# Designing a nanobody against cysteine dioxygenase

The target is cysteine dioxygenase from Angustibacter, or possibly one domain of it.

Target sequence: MTLIASRPTTDDGRRLLTTHELALVVRRVASEPRRWRPHVSRAADAHEVQLSGPVGVEVWLRNWLPAQQQSLHDDGALAAFAVVEGTLTEVRDDDVLGSWATVLQAPAVRVAERGLAYGLRNDHGRPAVTIHAYAPGLSSRLSADAAREGLSTTA

Starting nanobody: DVQLQESGGGSVQAGGSLTLSCTASGLVFRINSMGWYRQAPGKERELIATILSNGKTKYKDSVQGRFIITRDNTGDNTKSTVTLQMNRLKPEDTAVYYCNTAHPYKVEDTWGQGTRVTVSS

The predicted pose of the binder on its target:
Amino acid sequence: MTLIASRPTTDDGRRLLTTHELALVVRRVASEPRRWRPHVSRAADAHEVQLSGPVGVEVWLRNWLPAQQQSLHDDGALAAFAVVEGTLTEVRDDDVLGSWATVLQAPAVRVAERGLAYGLRNDHGRPAVTIHAYAPGLSSRLSADAAREGLSTTA
Amino acid sequence: DVQLQESGGGSVQAGGSLTLSCTASGLVFRINSMGWYRQAPGKERELIATILSNGKTKYKDSVQGRFIITRDNTGDNTKSTVTLQMNRLKPEDTAVYYCNTAHPYKVEDTWGQGTRVTVSS
Repeated sequence: MTLIASRPTTDDGRRLLTTHELALVVRRVASEPRRWRPHVSRAADAHEVQLSGPVGVEVWLRNWLPAQQQSLHDDGALAAFAVVEGTLTEVRDDDVLGSWATVLQAPAVRVAERGLAYGLRNDHGRPAVTIHAYAPGLSSRLSADAAREGLSTTA
Repeated sequence: DVQLQESGGGSVQAGGSLTLSCTASGLVFRINSMGWYRQAPGKERELIATILSNGKTKYKDSVQGRFIITRDNTGDNTKSTVTLQMNRLKPEDTAVYYCNTAHPYKVEDTWGQGTRVTVSS
């Protein structure tokens, strides 16, 4: 079943997105609690839940228990996220200025250009929730990478 | 799914060198960032070196110029190995060293079990 072609597209049919467009996606999802609130959980097996998103964009909800952290990383893609509940500390790293931390509270929105290094941690003693968007999607990139390495992608 | 195994720890005299290795098994992800933390007795675990998925490296100031992190994502499609070359070691480098990987879509990092490094004067 073929649904809808991407809009807008490049000459080779690939969709181009900007950090602004990605931020609009997370802001819209964040502003519609019916889309994400049912997935808010303190259970370990519900830390990450994929949500519906526009073509070419993968949207995820993340549940952050106290003391959980994601170390400094880059997403390998354009990324945006919104804090929709609670508080997180974001660490960013710049080649020239070094590292710095920012406390983010709902309804903060952040964007990360391809290759930007950042980390998130919940050192605030209460659960937090974020909505993330990635372009291209993480699942597509993981499947393509597994196929390039000769691994199965079927399950 | 990613399992991390460190090796290369041991004892060395001040001024010496050691090479730590960390092999990721069960999954080959070129998009993961990998790094090394260390924890000295009575202190909090600290990040000392990171290599990002694009190959950029970051170091804590106290090890800059002495430690070198490298990542081997060869054409071998079953392995990813990260090494930490530690040169001009000092007694204050004595710690348990942990390999770690940060996954783009997961809340929690994956950690190795640690390898002990002892630097005697």

The site centres on the target's strand and loop from Gln68 to Asp74, together with Arg62, Trp64, the acidic Asp93 and Asp95, and a helical surface around Leu138. Both chains are numbered sequentially, without an antibody scheme.

Every structure and binding outcome here is computed rather than measured. Each variant is compared with the template, the best design so far. Substitutions are always in the binder, whose recognition loops are CDR1, CDR2 and CDR3.

## 1. S33G

How does S33G in CDR1 alter the way the binder recognises the target?

Prediction: Recognition worsens. Binder Ser33 rests against target His73, and with glycine the binder cannot be placed reliably. Removing the side chain may cost that contact or loosen the loop.

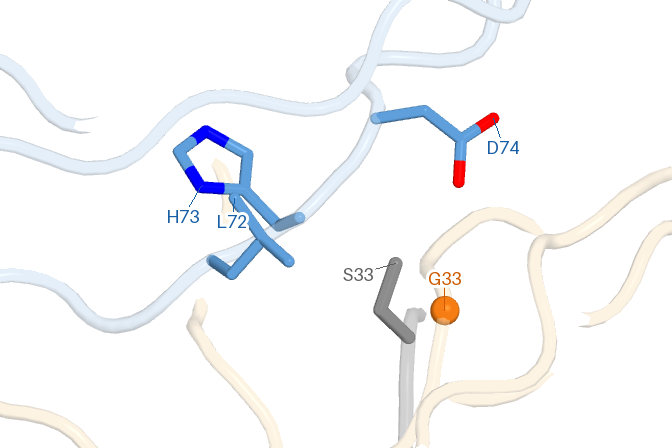
S33G near target Leu72, His73 and Asp74, with the old side chain gray, the new orange and target residues blue. The close-ups each come from a single predicted structure, whose polar contacts are dashed; the text counts only contacts that most of the models share.

## 2. Y105L

How does Y105L in CDR3 change affinity for the target?

Prediction: It probably leaves it about unchanged. Leucine keeps the backbone hydrogen bond to target Arg62 and the contact with Leu138, exchanging Leu142 for Trp60, Tyr134 and Ser139. This largely hydrophobic patch seems to accept either side chain. The template keeps tyrosine.

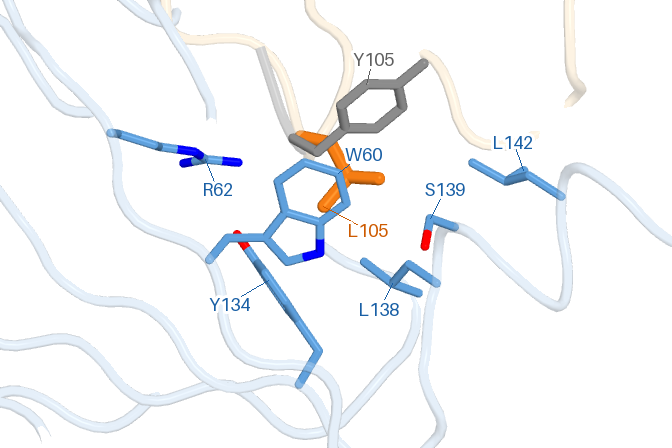
Y105L among target Trp60, Arg62, Tyr134 and Leu138.

## 3. L52A

Does the L52A variant, altered in CDR2, lose affinity for the target?

Prediction: Yes, much affinity is lost. Binder Leu52 lies against target His73 and Ala117, while the variant yields no dependable complex. Alanine is probably too short to fill that space.

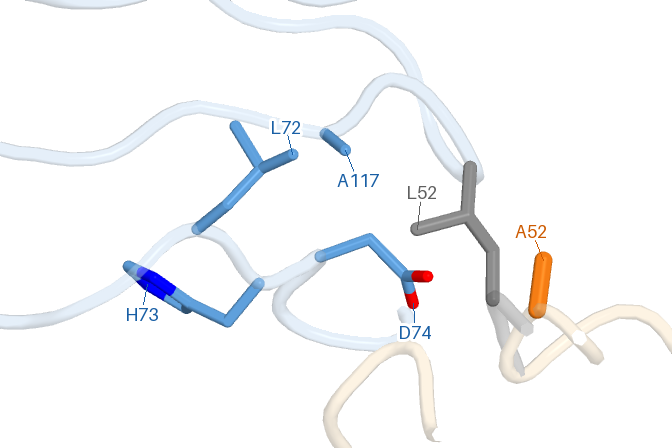
L52A beside target His73 and Ala117.

## 4. H103S and K106T

Do H103S and K106T in CDR3 compromise binding relative to the template?

Prediction: No, the variant roughly matches it. Both positions still hydrogen-bond to target Gln70 through their backbones, which may explain the tolerance, although position 103 loses contact with target Leu142. Neither substitution is kept.

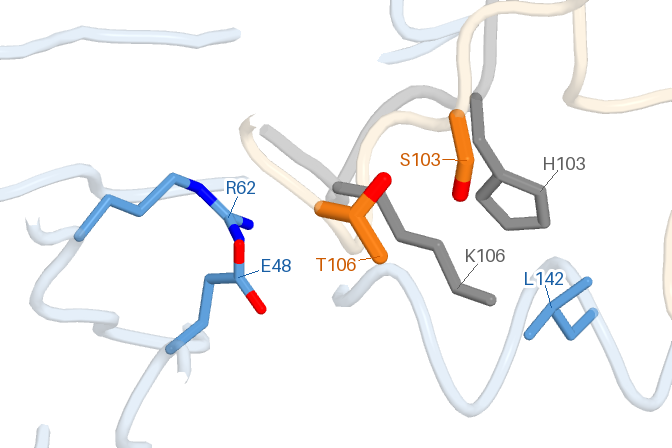
H103S and K106T with target Glu48, Arg62 and Leu142.

## 5. V28L

How does V28L in CDR1 alter recognition of the target?

Prediction: Recognition is essentially unchanged. Valine only grazes target Asp145 and Glu149, and leucine finds no lasting partner, so the position appears peripheral. Valine stays.

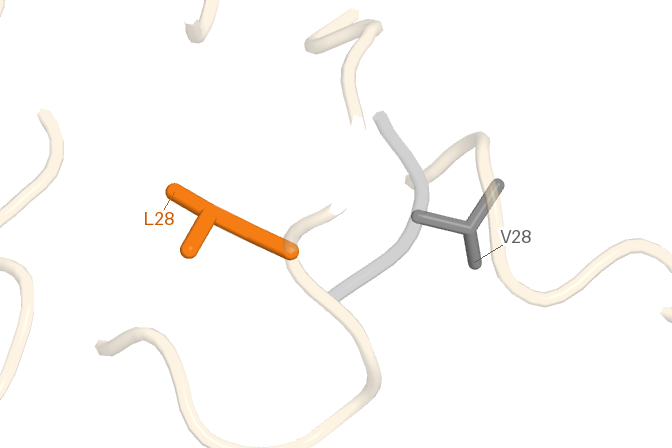
V28L, with the old binder overlaid on the new pose and no target residue near enough to draw.

## 6. N54T and A102Q

How do N54T in CDR2 and A102Q in CDR3 change affinity?

Prediction: They probably leave it much the same. Binder position 54 remains at the fringe of target Asp74 and Gly115. Binder Gln102 adds a hydrogen bond to target His73 but gives up alanine's contact with Ser71, perhaps an even trade. Neither is carried forward.

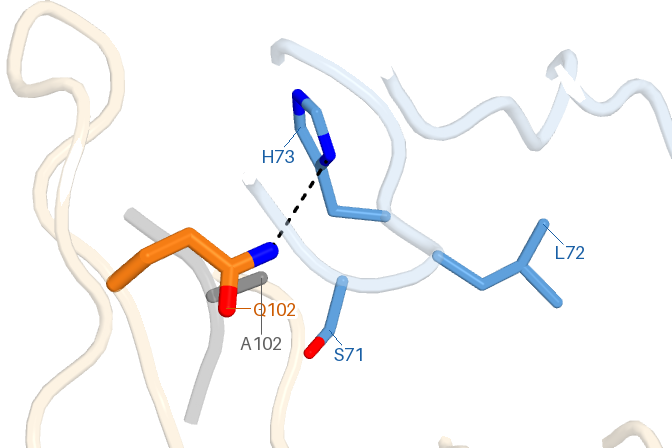
A102Q beside target Ser71, Leu72 and His73.

## 7. V107S

Does the V107S variant, altered in CDR3, lose affinity?

Prediction: No, it gains a great deal and becomes the template. Valine sits against target Glu48, Arg62, Trp64 and Gln68. Serine keeps the Trp64 contact, hydrogen-bonds to the backbone of target Asn63 and pairs backbone to backbone with Gln69. A small polar residue probably lets CDR3 settle against these strands and satisfy their exposed backbone groups.

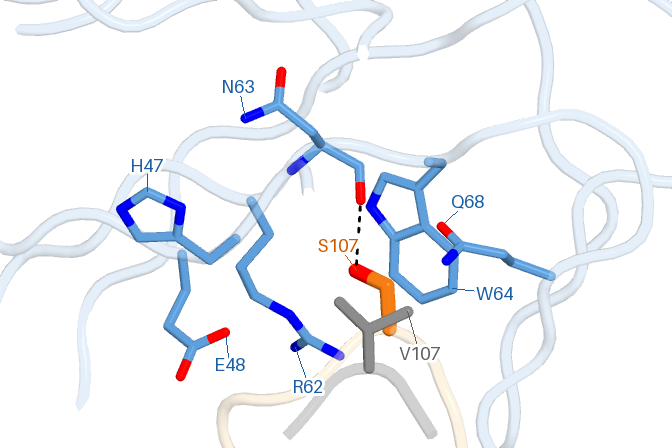
V107S among target Glu48, Arg62, Asn63, Trp64 and Gln68.

## 8. Y105F and D109W

Do Y105F and D109W in CDR3 compromise binding?

Prediction: Yes, severely, and no reliable binding arrangement emerges. Phenylalanine lacks the hydroxyl with which binder Tyr105 can bond to target Glu58. Bulky tryptophan replaces an aspartate that hydrogen-bonds to target Ser71. Either substitution could be responsible.

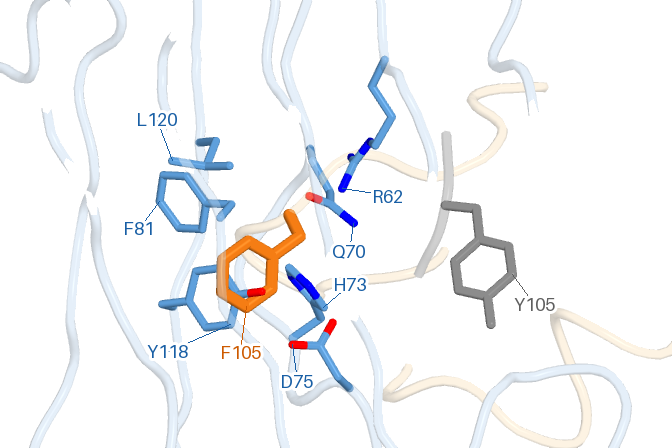
Y105F overlaid on the earlier pose, near target Arg62, Gln70, His73 and Asp75.

## 9. F29R and P104R

How do F29R in CDR1 and P104R in CDR3 alter recognition?

Prediction: Recognition improves, and both join the template. Binder position 29 has no stable partner before or after. Binder Arg104 retains proline's backbone bonds to target Arg62, Gln70 and Tyr134, leaves Leu138, and reaches Asp75, bonding to its backbone. Elsewhere, binder Ser33 and Asn54 gain hydrogen bonds to target Leu72 and Asp74, respectively. Neither substitution can be credited alone.

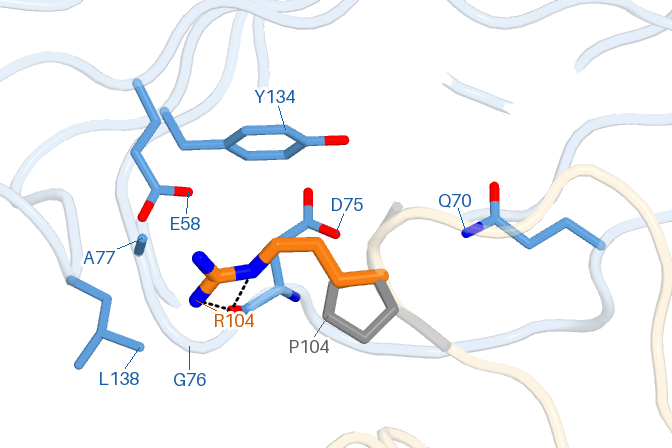
P104R near target Gln70, Asp75, Tyr134 and Leu138.

## 10. D109A

How does D109A in CDR3 change affinity?

Prediction: It probably lowers it sharply. Binder Asp109 lies along target Gln69 to Ser71, hydrogen-bonding to both ends of that stretch. Alanine cannot supply the side-chain bonds, and the variant has no trustworthy placement, suggesting that the carboxylate is an anchor.

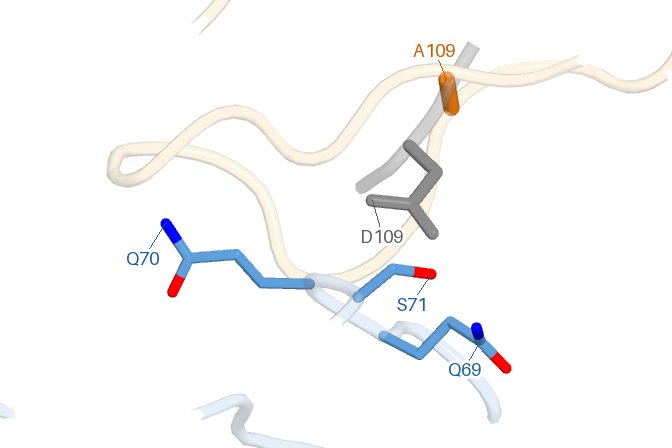
D109A overlaid on the earlier pose, beside target Gln69, Gln70 and Ser71.

## 11. N32Q and L52R

Does the variant with N32Q in CDR1 and L52R in CDR2 lose affinity?

Prediction: Yes, affinity is lost. Both positions still touch target His73. Glutamine trades a bond to the backbone of target Asp74 for bonds to Gln70 and Asp75, while arginine forms a salt bridge with Asp74. However, binder Ser53 loses its hydrogen bonds to that aspartate, so the longer side chains may displace better interactions than they add.

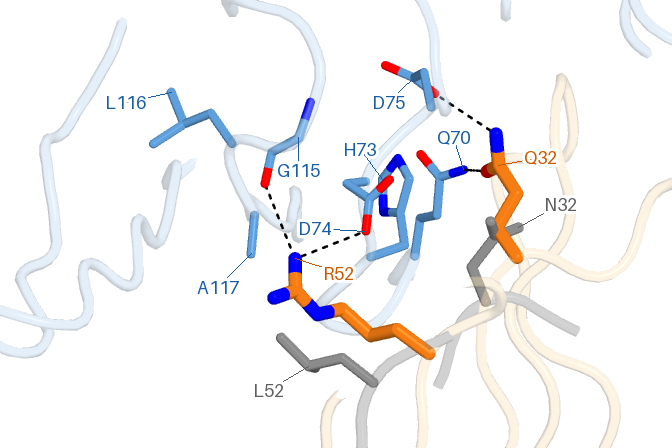
N32Q and L52R around target Gln70, His73, Asp74 and Asp75.

## 12. L52H

Does L52H in CDR2 compromise binding relative to the template?

Prediction: Yes, greatly. Histidine keeps leucine's contact with target His73 and also touches Asp74, but binder Ser53 and Asn54 lose their backbone bonds to that aspartate. The rigid polar ring may push CDR2 out of place.

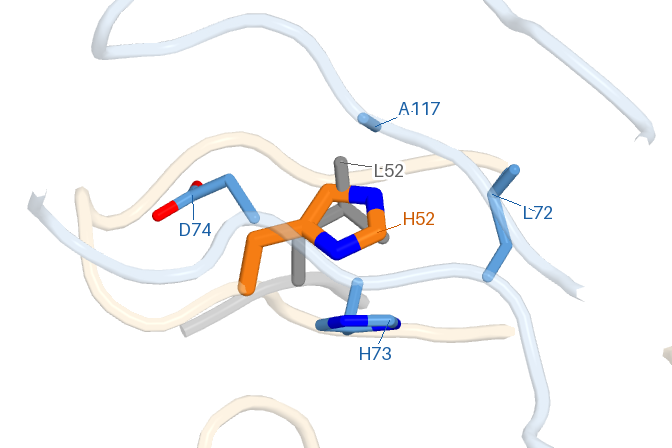
L52H beside target Leu72, His73, Asp74 and Ala117.

## 13. K58V

How does K58V in CDR2 alter recognition?

Prediction: Recognition improves, and valine enters the template. It gives up lysine's salt bridges to target Asp93 and Asp95 but still rests on Leu72 and Asp93. Meanwhile, binder Lys56 gains a bond to the backbone of target Asp93, binder Leu52 meets target Ala117, and binder Arg29 pairs with target Glu149. A compact side chain may allow a better overall fit, outweighing the lost charge pairing.

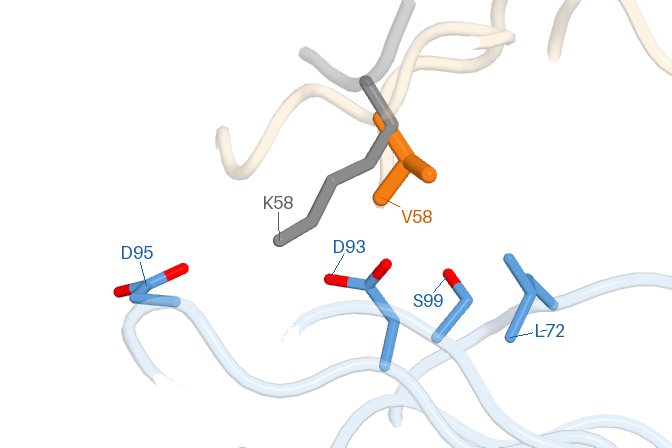
K58V near target Leu72, Asp93 and Asp95.

## 14. R104L

How does R104L in CDR3 change affinity?

Prediction: It probably makes little difference. In this template, binder Arg104 leans on target Leu138 and Leu142, and leucine does likewise. Nonpolar contact therefore seems sufficient here, without the charge. Arginine stays.

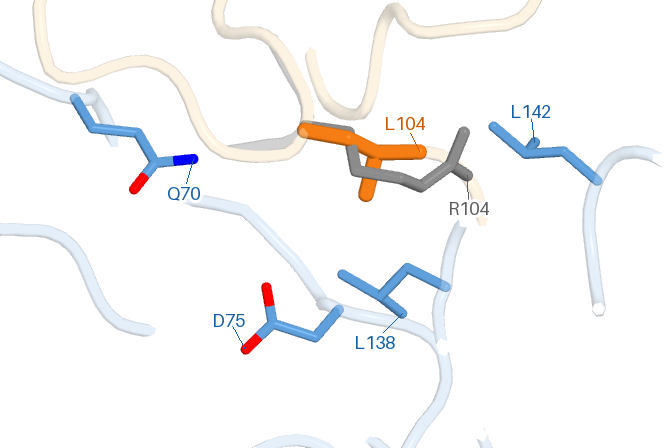
R104L near target Leu138 and Leu142.

## 15. Y105L and S107N

Does the variant with Y105L and S107N in CDR3 lose affinity?

Prediction: No, affinity is roughly preserved. Leucine drops tyrosine's hydrogen bonds but stays against target Trp60, Tyr134 and Leu138. Asparagine reproduces serine's bonds to target Asn63 and Gln69 and also bonds to Arg62, consistent with a preference for compact polar residues here. The template is unchanged.

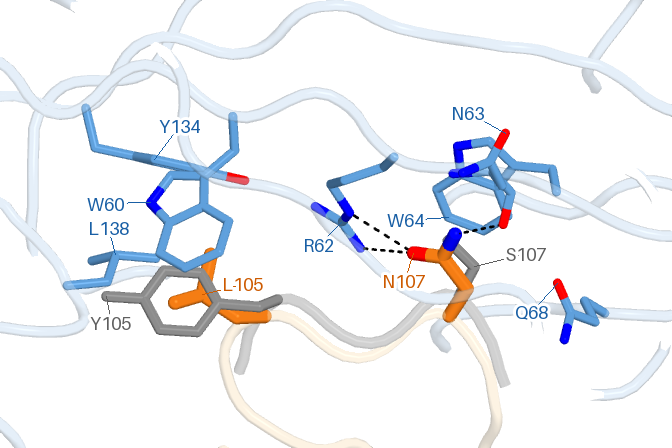
Y105L and S107N among target Trp60, Arg62, Asn63, Trp64 and Tyr134.

## 16. S33Y and S107G

Do S33Y in CDR1 and S107G in CDR3 compromise binding?

Prediction: Yes, heavily, leaving no convincing complex. The original serines hydrogen-bond to the backbones of target Leu72 and Asn63, respectively. Tyrosine may be too large for its space, while glycine removes a hydroxyl and adds flexibility. Their effects cannot be separated.

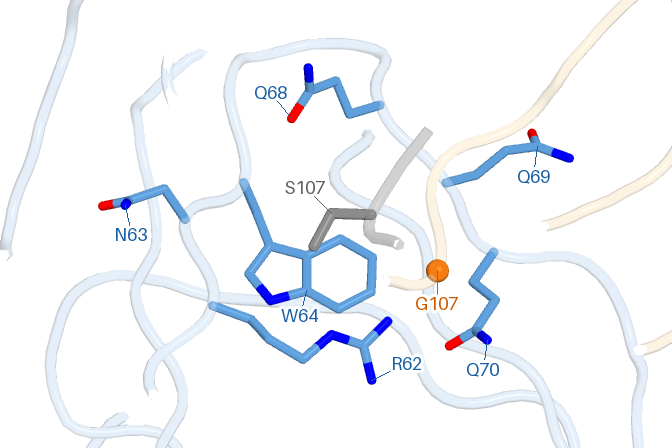
S107G overlaid on the earlier pose, near target Asn63, Trp64 and Gln69.

## 17. S107V

How does S107V in CDR3 alter recognition?

Prediction: Recognition worsens greatly. The restored valine touches target Arg62 and Trp64 but lacks serine's bonds to Asn63 and Gln69. This mirrors variant 7 and supports the inference that the position needs hydrogen bonding more than hydrophobic bulk.

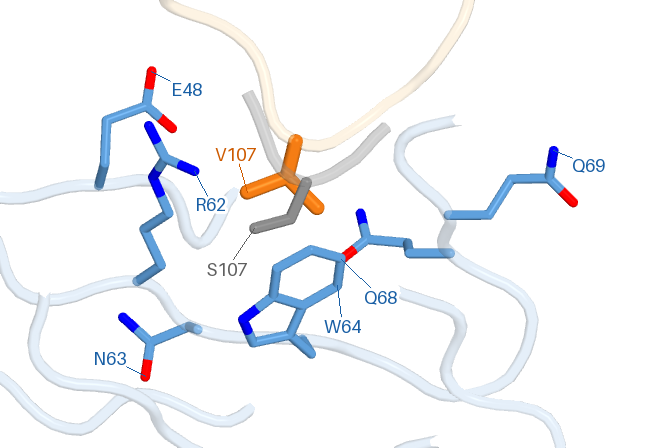
S107V among target Arg62, Asn63, Trp64 and Gln69.

## What does this target want from a binder?

The best design is variant 13, which carries F29R, K58V, P104R and V107S. It is predicted to bind far better than the starting nanobody, through a confidently modelled interface.

Final nanobody: DVQLQESGGGSVQAGGSLTLSCTASGLVRRINSMGWYRQAPGKERELIATILSNGKTVYKDSVQGRFIITRDNTGDNTKSTVTLQMNRLKPEDTAVYYCNTAHRYKSEDTWGQGTRVTVSS

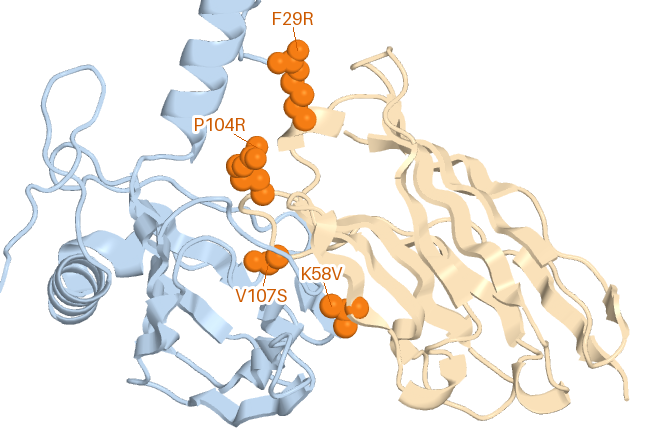
The final complex, target pale blue and binder pale orange, with side chains that differ from the start as orange spheres.

The predictions favor a CDR3 hydrogen-bonded along target Arg62 to Trp64 and Gln68 to Ser71. They call for aspartate at binder position 109 and a compact polar residue at 107, where serine gives the clearest gain and asparagine is tolerated alongside Y105L. Binder positions 104 and 105 supply nonpolar surface near target Leu138, and each accepts leucine.

Around target Leu72 to Asp74, the models favor binder Ser33 and Leu52, with binder Ser53 and Asn54 free to bond to the aspartate. Valine is preferred to lysine at binder position 58, while binder Lys56 pairs with target Asp93 and Asp95. Binder Arg29 reaches target Glu149, though its own contribution is untested.

The predictions argue against glycine at binder position 33, alanine or histidine at 52, valine at 107 and removal of the carboxylate at 109. They also caution against adding new contacts at the expense of the hydrogen bonds to target Asp74.